The target was a TerB family tellurite resistance protein. Its binding site combined a hydrophobic N-terminal helix, bearing some arginines, with a neighboring surface where aromatic and aliphatic side chains lay beside an acidic patch.

Target sequence: MRGWLARLFGKEQRRSAGEDSVAIPSPGPVWLDPEIPDEERAVLLVRLLEDSTAREDEREDAASSLEYLCGPIVEAALIRAIRAGDFHSDLAQLCAESLAGIWAREGHVDPAFLAELRSLAKEEVFGILGARAPHLLPRGAH

Starting design, an 82-residue minibinder: SLSRQEQLNARMEFYARLVLAGRPDEAAQVLEDAAREYSEADLQRILDDFRAAWDASPPGDLRPHIVYNVFRRLWSRILRAR

Structure prediction before any mutation:
Amino acid sequence: MRGWLARLFGKEQRRSAGEDSVAIPSPGPVWLDPEIPDEERAVLLVRLLEDSTAREDEREDAASSLEYLCGPIVEAALIRAIRAGDFHSDLAQLCAESLAGIWAREGHVDPAFLAELRSLAKEEVFGILGARAPHLLPRGAH
Amino acid sequence: SLSRQEQLNARMEFYARLVLAGRPDEAAQVLEDAAREYSEADLQRILDDFRAAWDASPPGDLRPHIVYNVFRRLWSRILRAR
């Protein structure tokens, strides 16, 4: 990763003089700041996910980023978004991916919501769990 | 005298900085321009490099993750449109 990516994500690239020559001057969204607590990041991302006035790409970024957080607030928000997208919208599919990623990582499922899944969201969750944590799926859930 | 791959890396660094600055429409334009000039194999290498940067990052640093996911979504749309 040395070279072009190390300047972007590496800590040694935070030289004040070098930063003056960067074409893009301002920091990005608050939830991207690695210094904020994960609890605060989760709240910001859930708000963004549920903000119907936000840009679709911002909501999609929130959906995918929530996979790397945890807790009942995150899972509940992903479930609400999947339902709101009728289990098949682009945003619902991204939320289904993230929910399955959390379930696989943490070794659990919500059996009631698993049974409620349908359409493209079901395909995402069953595909991910089948590949990464098949023991979490009901027997014969192919 | 930058090589063709080094030129692509520089453009993708600019793409990533735009994503991280919250300027996704400009980042999308940079990627669309690159997709017209470089092969699918070249862009797949960039996607793999972003994934490797994410895999190497600390868990609380989502910057490589968002750069990777935005790229993946945009590039998938470009490929489907062809």

Binder helices 1 and 3 lay against the target's N-terminal helix, around W4, L5, L8 and F9. Binder helix 4 reached from target F9 across W31, L32 and Y68 to the acidic E60 and D61. All structures and effects described here were computed predictions, and none was checked by experiment.

After the paired replacements H65K and I66V in helix 4, the binder showed a predicted loss in affinity relative to the starting design. Binder H65 had rested against target S64, S65 and Y68, and I66 against target W31, L32 and D61. The variant could not be placed reliably, and the pair alone did not reveal which replacement was responsible.

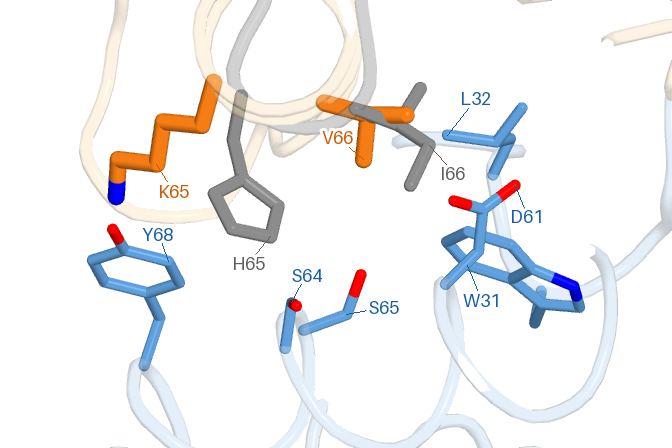
H65K and I66V near target W31, L32, D61, S64, S65 and Y68, with old side chains gray, new ones orange and target residues blue. Throughout, dashed lines are the polar contacts of just the one model drawn; the text follows the consensus of the predictions, so the two can differ.

With D61P in a loop, the binder was predicted to hold the target far less avidly. The binder's own D61 had only grazed target P34, yet the variant had no dependable bound arrangement. So faint a contact did not explain the loss; proline may have restricted the backbone leading into helix 4.

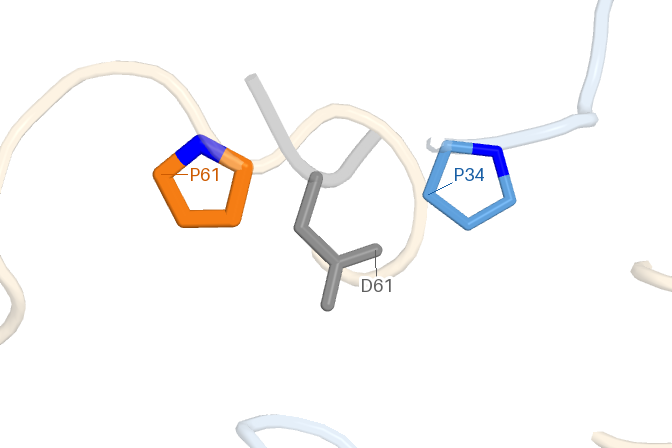
Binder replacement D61P beside target P34.

In modelled binding, the variant carrying H65K alone was impaired, and its position on the target was uncertain. This replacement was thus unfavorable even without I66V. A flexible, charged lysine was probably a poor substitute for the flat histidine ring against target S64, S65 and Y68.

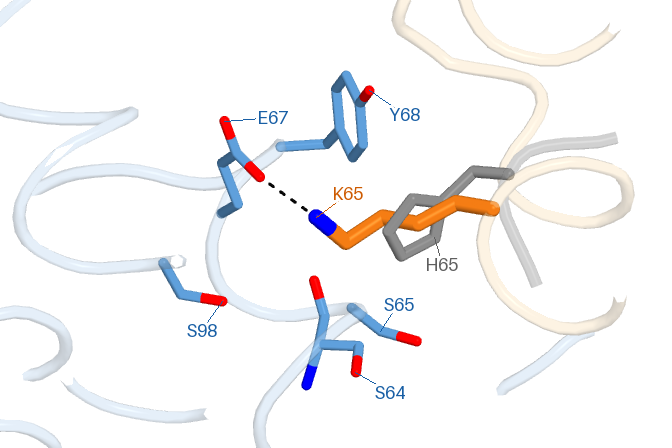
H65K among target S64, S65, E67, Y68 and S98.

Following W54R in helix 3, the target was expected to be bound worse than by the starting design. The tryptophan had leaned on target Y68, whereas the arginine variant yielded no trustworthy complex. The aromatic contact may have helped to seat this version of the binder.

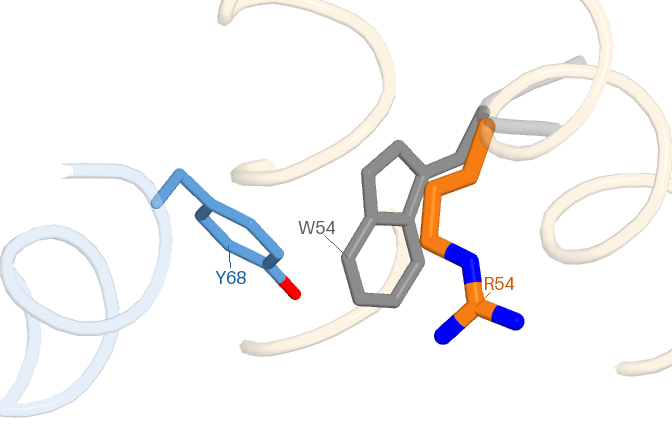
W54R next to target Y68.

When E13M was put into helix 1, predicted affinity fell sharply. Binder E13 had lain against target W4 and formed a salt bridge with target R7. Methionine offered a nonpolar chain but no charge for that pairing, a plausible reason why no clear binding mode emerged.

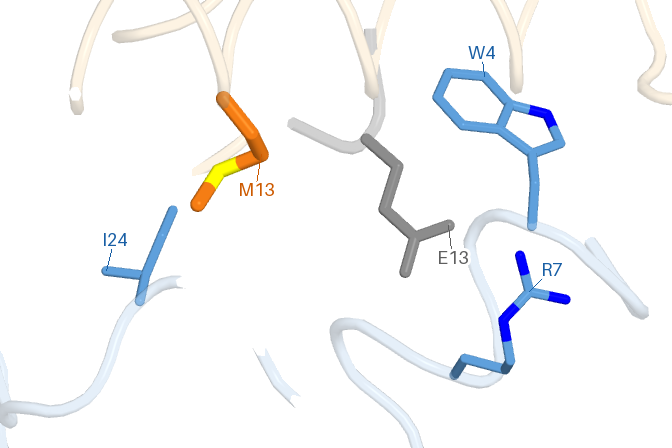
E13M, laid onto the earlier design's pose, with target W4, R7 and I24.

After W54Y and R73M together, the binder showed a large loss in computed affinity. The tryptophan beside target Y68 gave way to a smaller ring, and helix 4 lost the arginine that had paired with target E60 and D61. The missing charge was a reasonable suspect, but the variant could not be positioned reliably and the two effects were not separated.

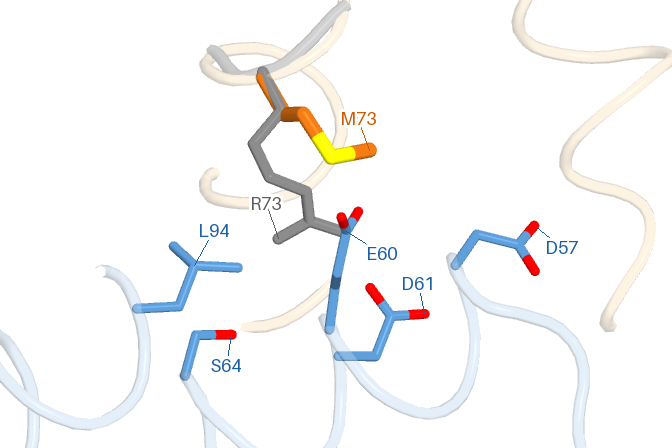
R73M, superimposed on the earlier design's pose, with target D57, E60, D61, S64 and L94.

With I66L, the binder was predicted to bind more avidly. Leucine met the same target residues as isoleucine, W31, L32 and D61, while binder N69 gained a contact with target S64. Moving the side-chain branch away from the backbone may have let helix 4 settle more comfortably. This variant became the best design so far, and L66 was carried forward.

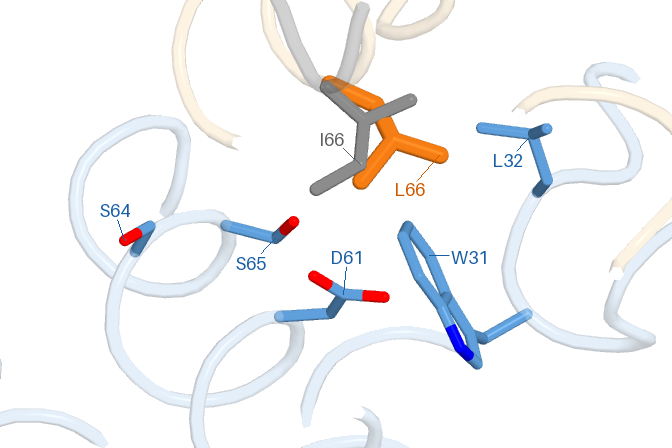
I66L against target W31, L32, D61, S64 and S65.

As to predicted binding, the E13W variant of that design was severely impaired. No credible complex remained to show where the tryptophan would lie. Whatever a large ring might have offered target W4, it apparently did not make up for removing the carboxylate that paired with target R7.

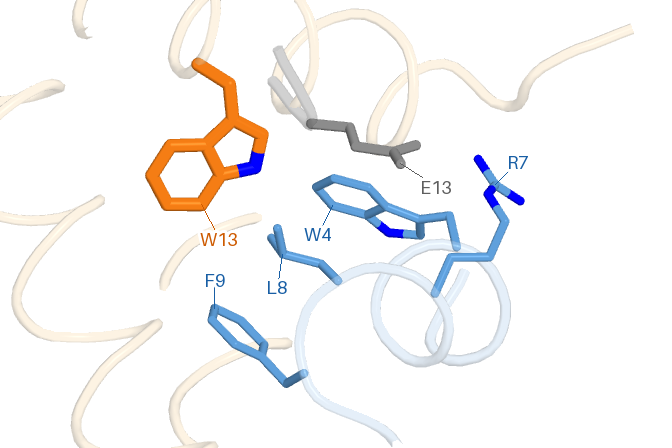
E13W, laid onto the earlier design's pose, near target W4, R7, L8 and F9.

Following G60M and L66Y, the target was modelled as bound less well than by the best design so far. The loop methionine brushed target P34 and R41, as glycine had, and also D38. Tyrosine kept leucine's partners, but losses elsewhere included the contact of binder N69 with target S64 and the salt bridge from binder R72 to target E97. The ring may have displaced helix 4, although losing a flexible glycine could also have mattered.

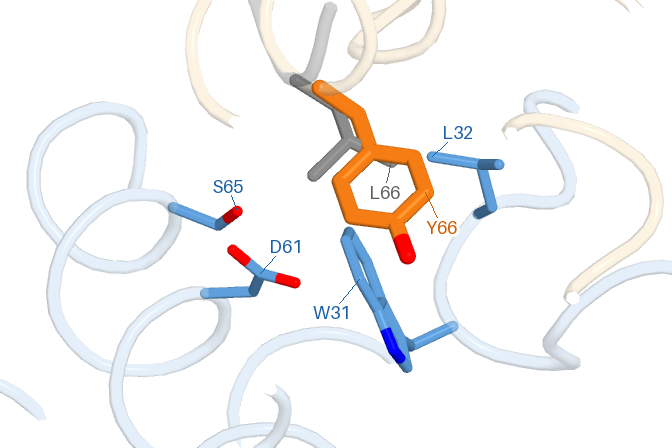
L66Y beside target W31, L32, D61 and S65.

When I46F was introduced into helix 3, computed affinity fell. Phenylalanine contacted target W4 just as isoleucine had, but binder N9 lost its hold on that ring. New contacts from binder F14 and L20 to target V22 and F9, respectively, did not compensate. The extra bulk perhaps disturbed the fit around W4.

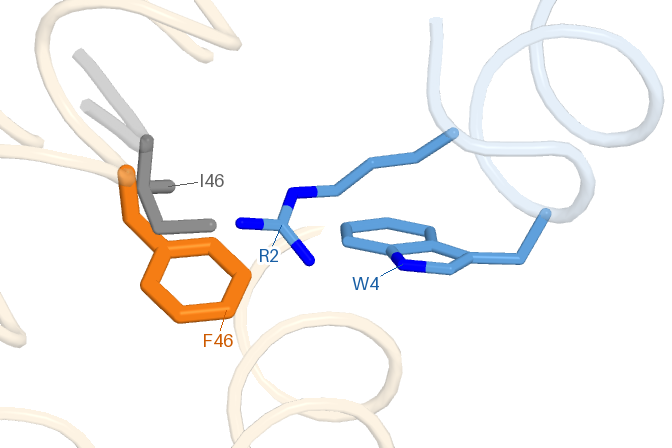
I46F near target R2 and W4.

After R73D, the binder showed a steep predicted drop in affinity, with no well-defined placement on the target. The arginine had lain along target E60 and L94 and formed salt bridges with E60 and D61. A short, negative aspartate would be expected to turn that attraction into repulsion.

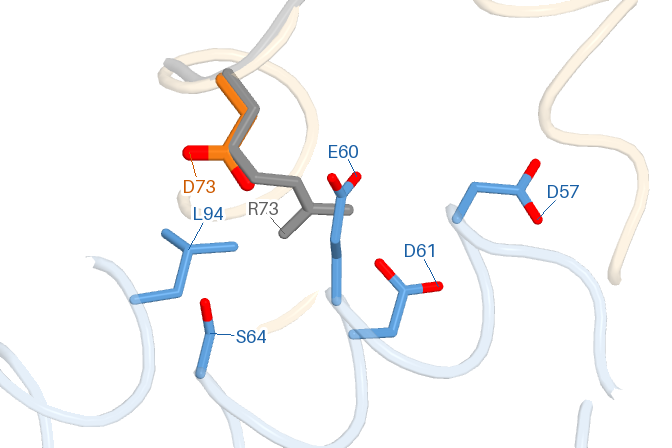
R73D, overlaid on the earlier design's pose, with target D57, E60, D61, S64 and L94.

With P58D and L62P, the binder was expected to bind far less avidly. Loop position 58 made no lasting target contact in either form. In helix 4, proline kept the leucine's contact with target R41 but exchanged target Y68 for L32. Binder R63 also lost a hydrogen bond to the backbone of target F9, and binder R77 its salt bridge with target E60. Removing one proline and adding another may have reshaped the entrance to the helix.

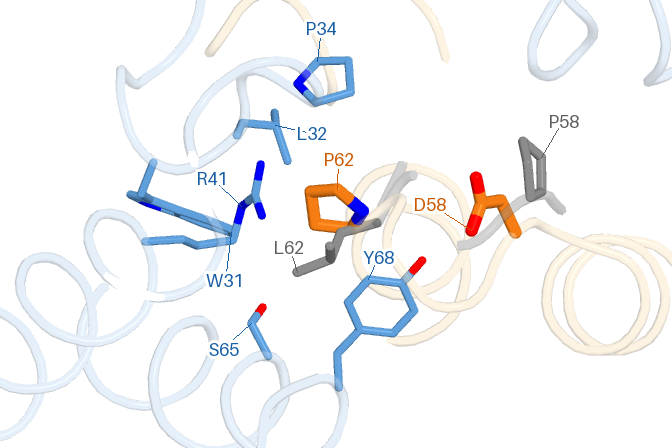
L62P and P58D with target W31, L32, P34, R41, S65 and Y68.

In computed binding, the L66V variant was greatly impaired. Valine still touched target W31 and L32 but no longer reached target D61. Farther along the helix, binder N69, R72 and R73 lost their respective contacts with target S64, E97 and L94. A shorter side chain, branched near the backbone like isoleucine, seemed to support helix 4 poorly.

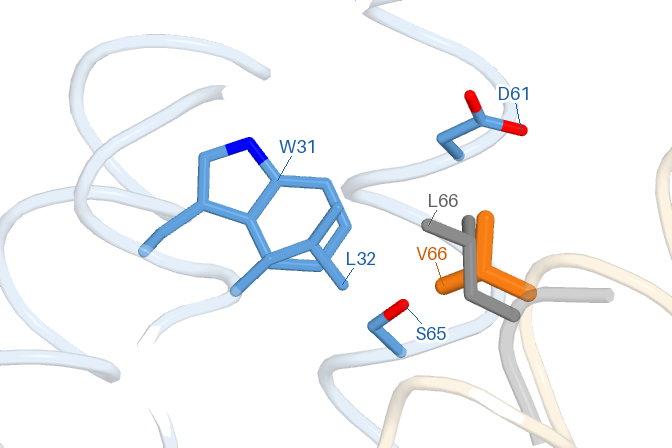
L66V facing target W31, L32, D61 and S65.

Following L20Y in helix 1 and A52D in helix 3, the target was predicted to be bound far worse. Tyrosine turned leucine's glancing contacts with target L8 and F9 into firmer packing, and aspartate formed a salt bridge with target R2, which alanine had scarcely reached. Binder H65 also gained a hydrogen bond to the backbone of target S64. These apparently favorable contacts did not explain the result.

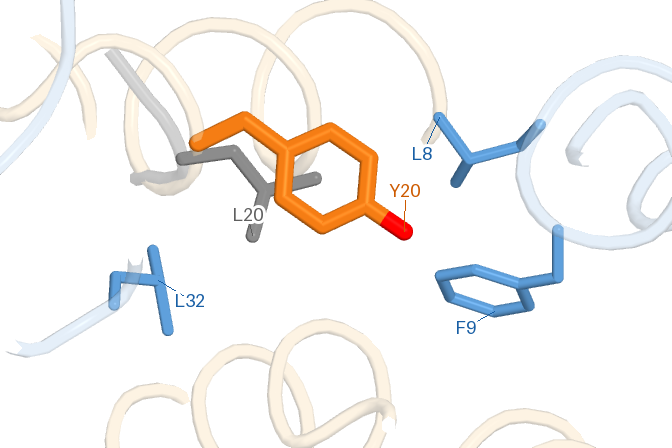
L20Y beside target L8, F9 and L32.

When E13L was put into the binder, modelled affinity fell steeply and the bound geometry became uncertain. Leucine, like methionine and tryptophan, could not form a salt bridge with target R7. Similar losses from such different nonpolar shapes suggested that this position needed glutamate's charge.

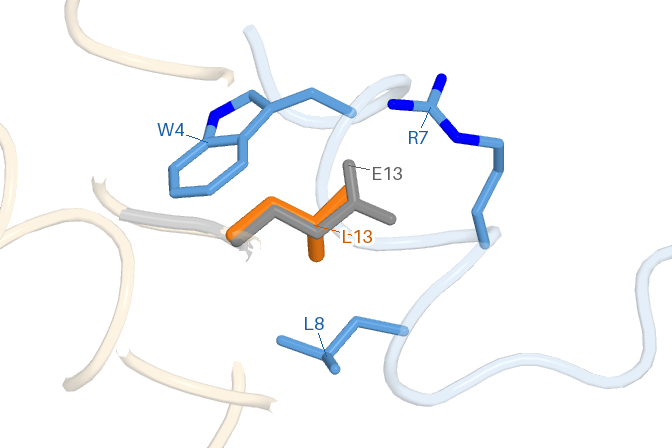
E13L, set onto the earlier design's pose, with target W4, R7 and L8.

After L66W, the binder showed a predicted loss in affinity relative to the best design so far. Tryptophan retained target W31, L32 and D61 and added S65, while binder R73 gained a salt bridge with target D57. However, binder P24 came away from D57, and binder N69 from target S64. As with tyrosine, the larger ring may have been accommodated at the expense of neighboring packing.

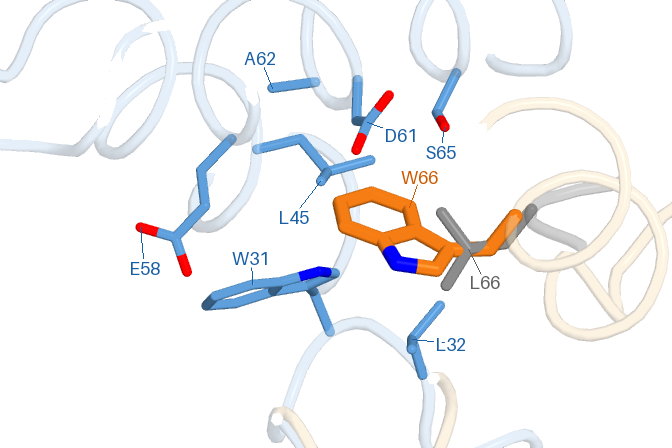
L66W among target W31, L32, L45, E58, D61, A62 and S65.

With W54R, now made in the design carrying L66, the binder was predicted to bind more avidly. Here tryptophan only skimmed target Y68, and arginine did likewise. Binder D49 gained a contact with target W4, while binder R63 lost its hydrogen bond to target F9 and binder H65 its contact with target S64. These shifts did not clearly explain the gain, but the tryptophan may have been more dispensable than in the starting design, where it had pressed on Y68 and the same replacement had been unfavorable. R54 joined L66 in the best design so far.

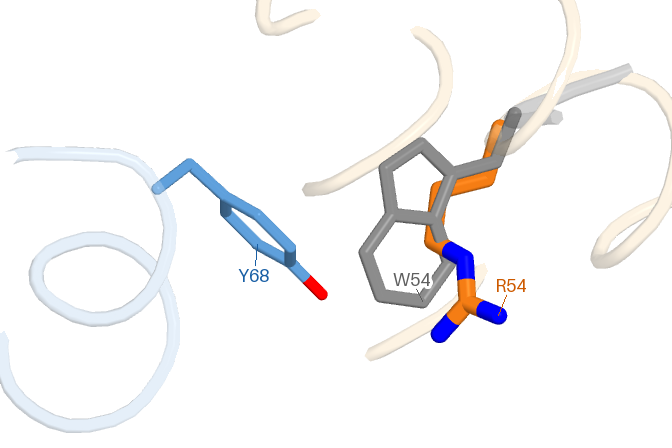
W54R alongside target Y68.

In predicted binding, the variant adding Q5E and P24R was improved. In helix 1, glutamine had made no persistent target contact, whereas glutamate formed a salt bridge with target R2. In helix 2, arginine preserved proline's contact with target D57 and added a salt bridge with target D61. Each new charge complemented its surroundings, though neither could be credited separately. Both replacements were kept.

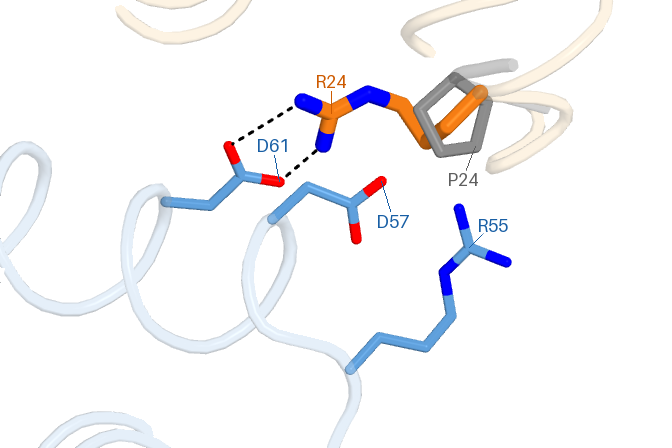
P24R near target R55, D57 and D61.

Following F50I in helix 3 and V70A in helix 4, the target was expected to be bound worse than by the best design so far. Phenylalanine had covered target W4 and L5, but isoleucine reached only W4, and alanine gave up valine's light touch on target D61. Binder D49 also lost its packing and hydrogen bond with W4. Despite gains elsewhere, including binder A53 against target L5, the smaller side chains probably left the interface less well filled; their separate shares remained unknown.

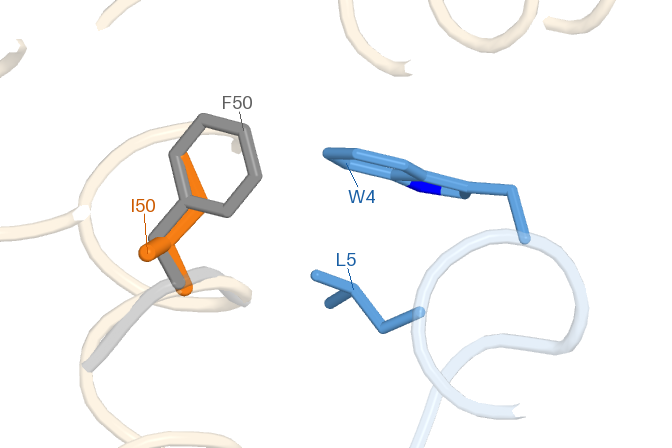
F50I against target W4 and L5.

The best design overall carried Q5E, P24R, W54R and I66L. It was predicted to bind far better than the starting design, and its interface was modelled with confidence.

Final sequence: SLSREEQLNARMEFYARLVLAGRRDEAAQVLEDAAREYSEADLQRILDDFRAARDASPPGDLRPHLVYNVFRRLWSRILRAR

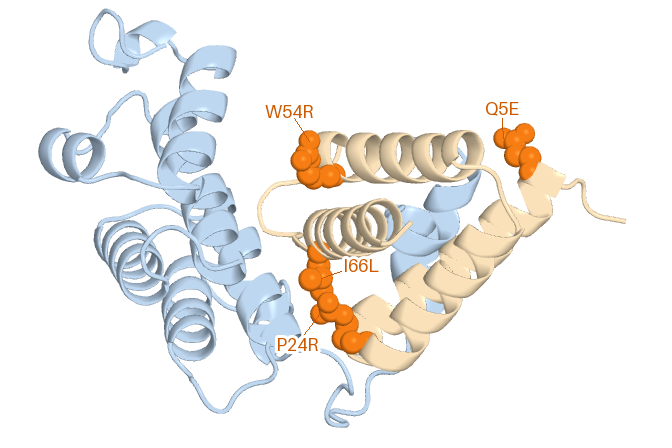
The whole final complex, with the target pale blue, the binder pale orange and the side chains that differ from the start as orange spheres.

Taken together, the predictions favored a binder with closely fitted hydrophobic side chains and complementary charges around them. Binder N9, M12, I46, D49 and F50 surrounded target W4, while binder A53, R63, P64 and V67 met target F9. Isoleucine was preferred to phenylalanine at binder position 46. Against target W31 and L32, position 66 was best served by leucine, ahead of both the beta-branched and the aromatic residues tried. Near target Y68, the favored designs retained L62 and H65, and arginine at position 54 helped only once L66 was present.

Among the charges, the predictions favored glutamate at binder position 13, facing target R7, and arginine at position 73, facing target E60 and D61. Binder E5 and R24, as a pair, extended that pattern to target R2 and D61. The changes to avoid were nonpolar residues at binder position 13, an acid at 73, lysine at 65 and proline at 61. Proline at 62, methionine at 73, smaller side chains at 50 and 70, and L20Y with A52D were also disfavored, though tried only in paired replacements. Added contacts alone were no assurance of better predicted binding.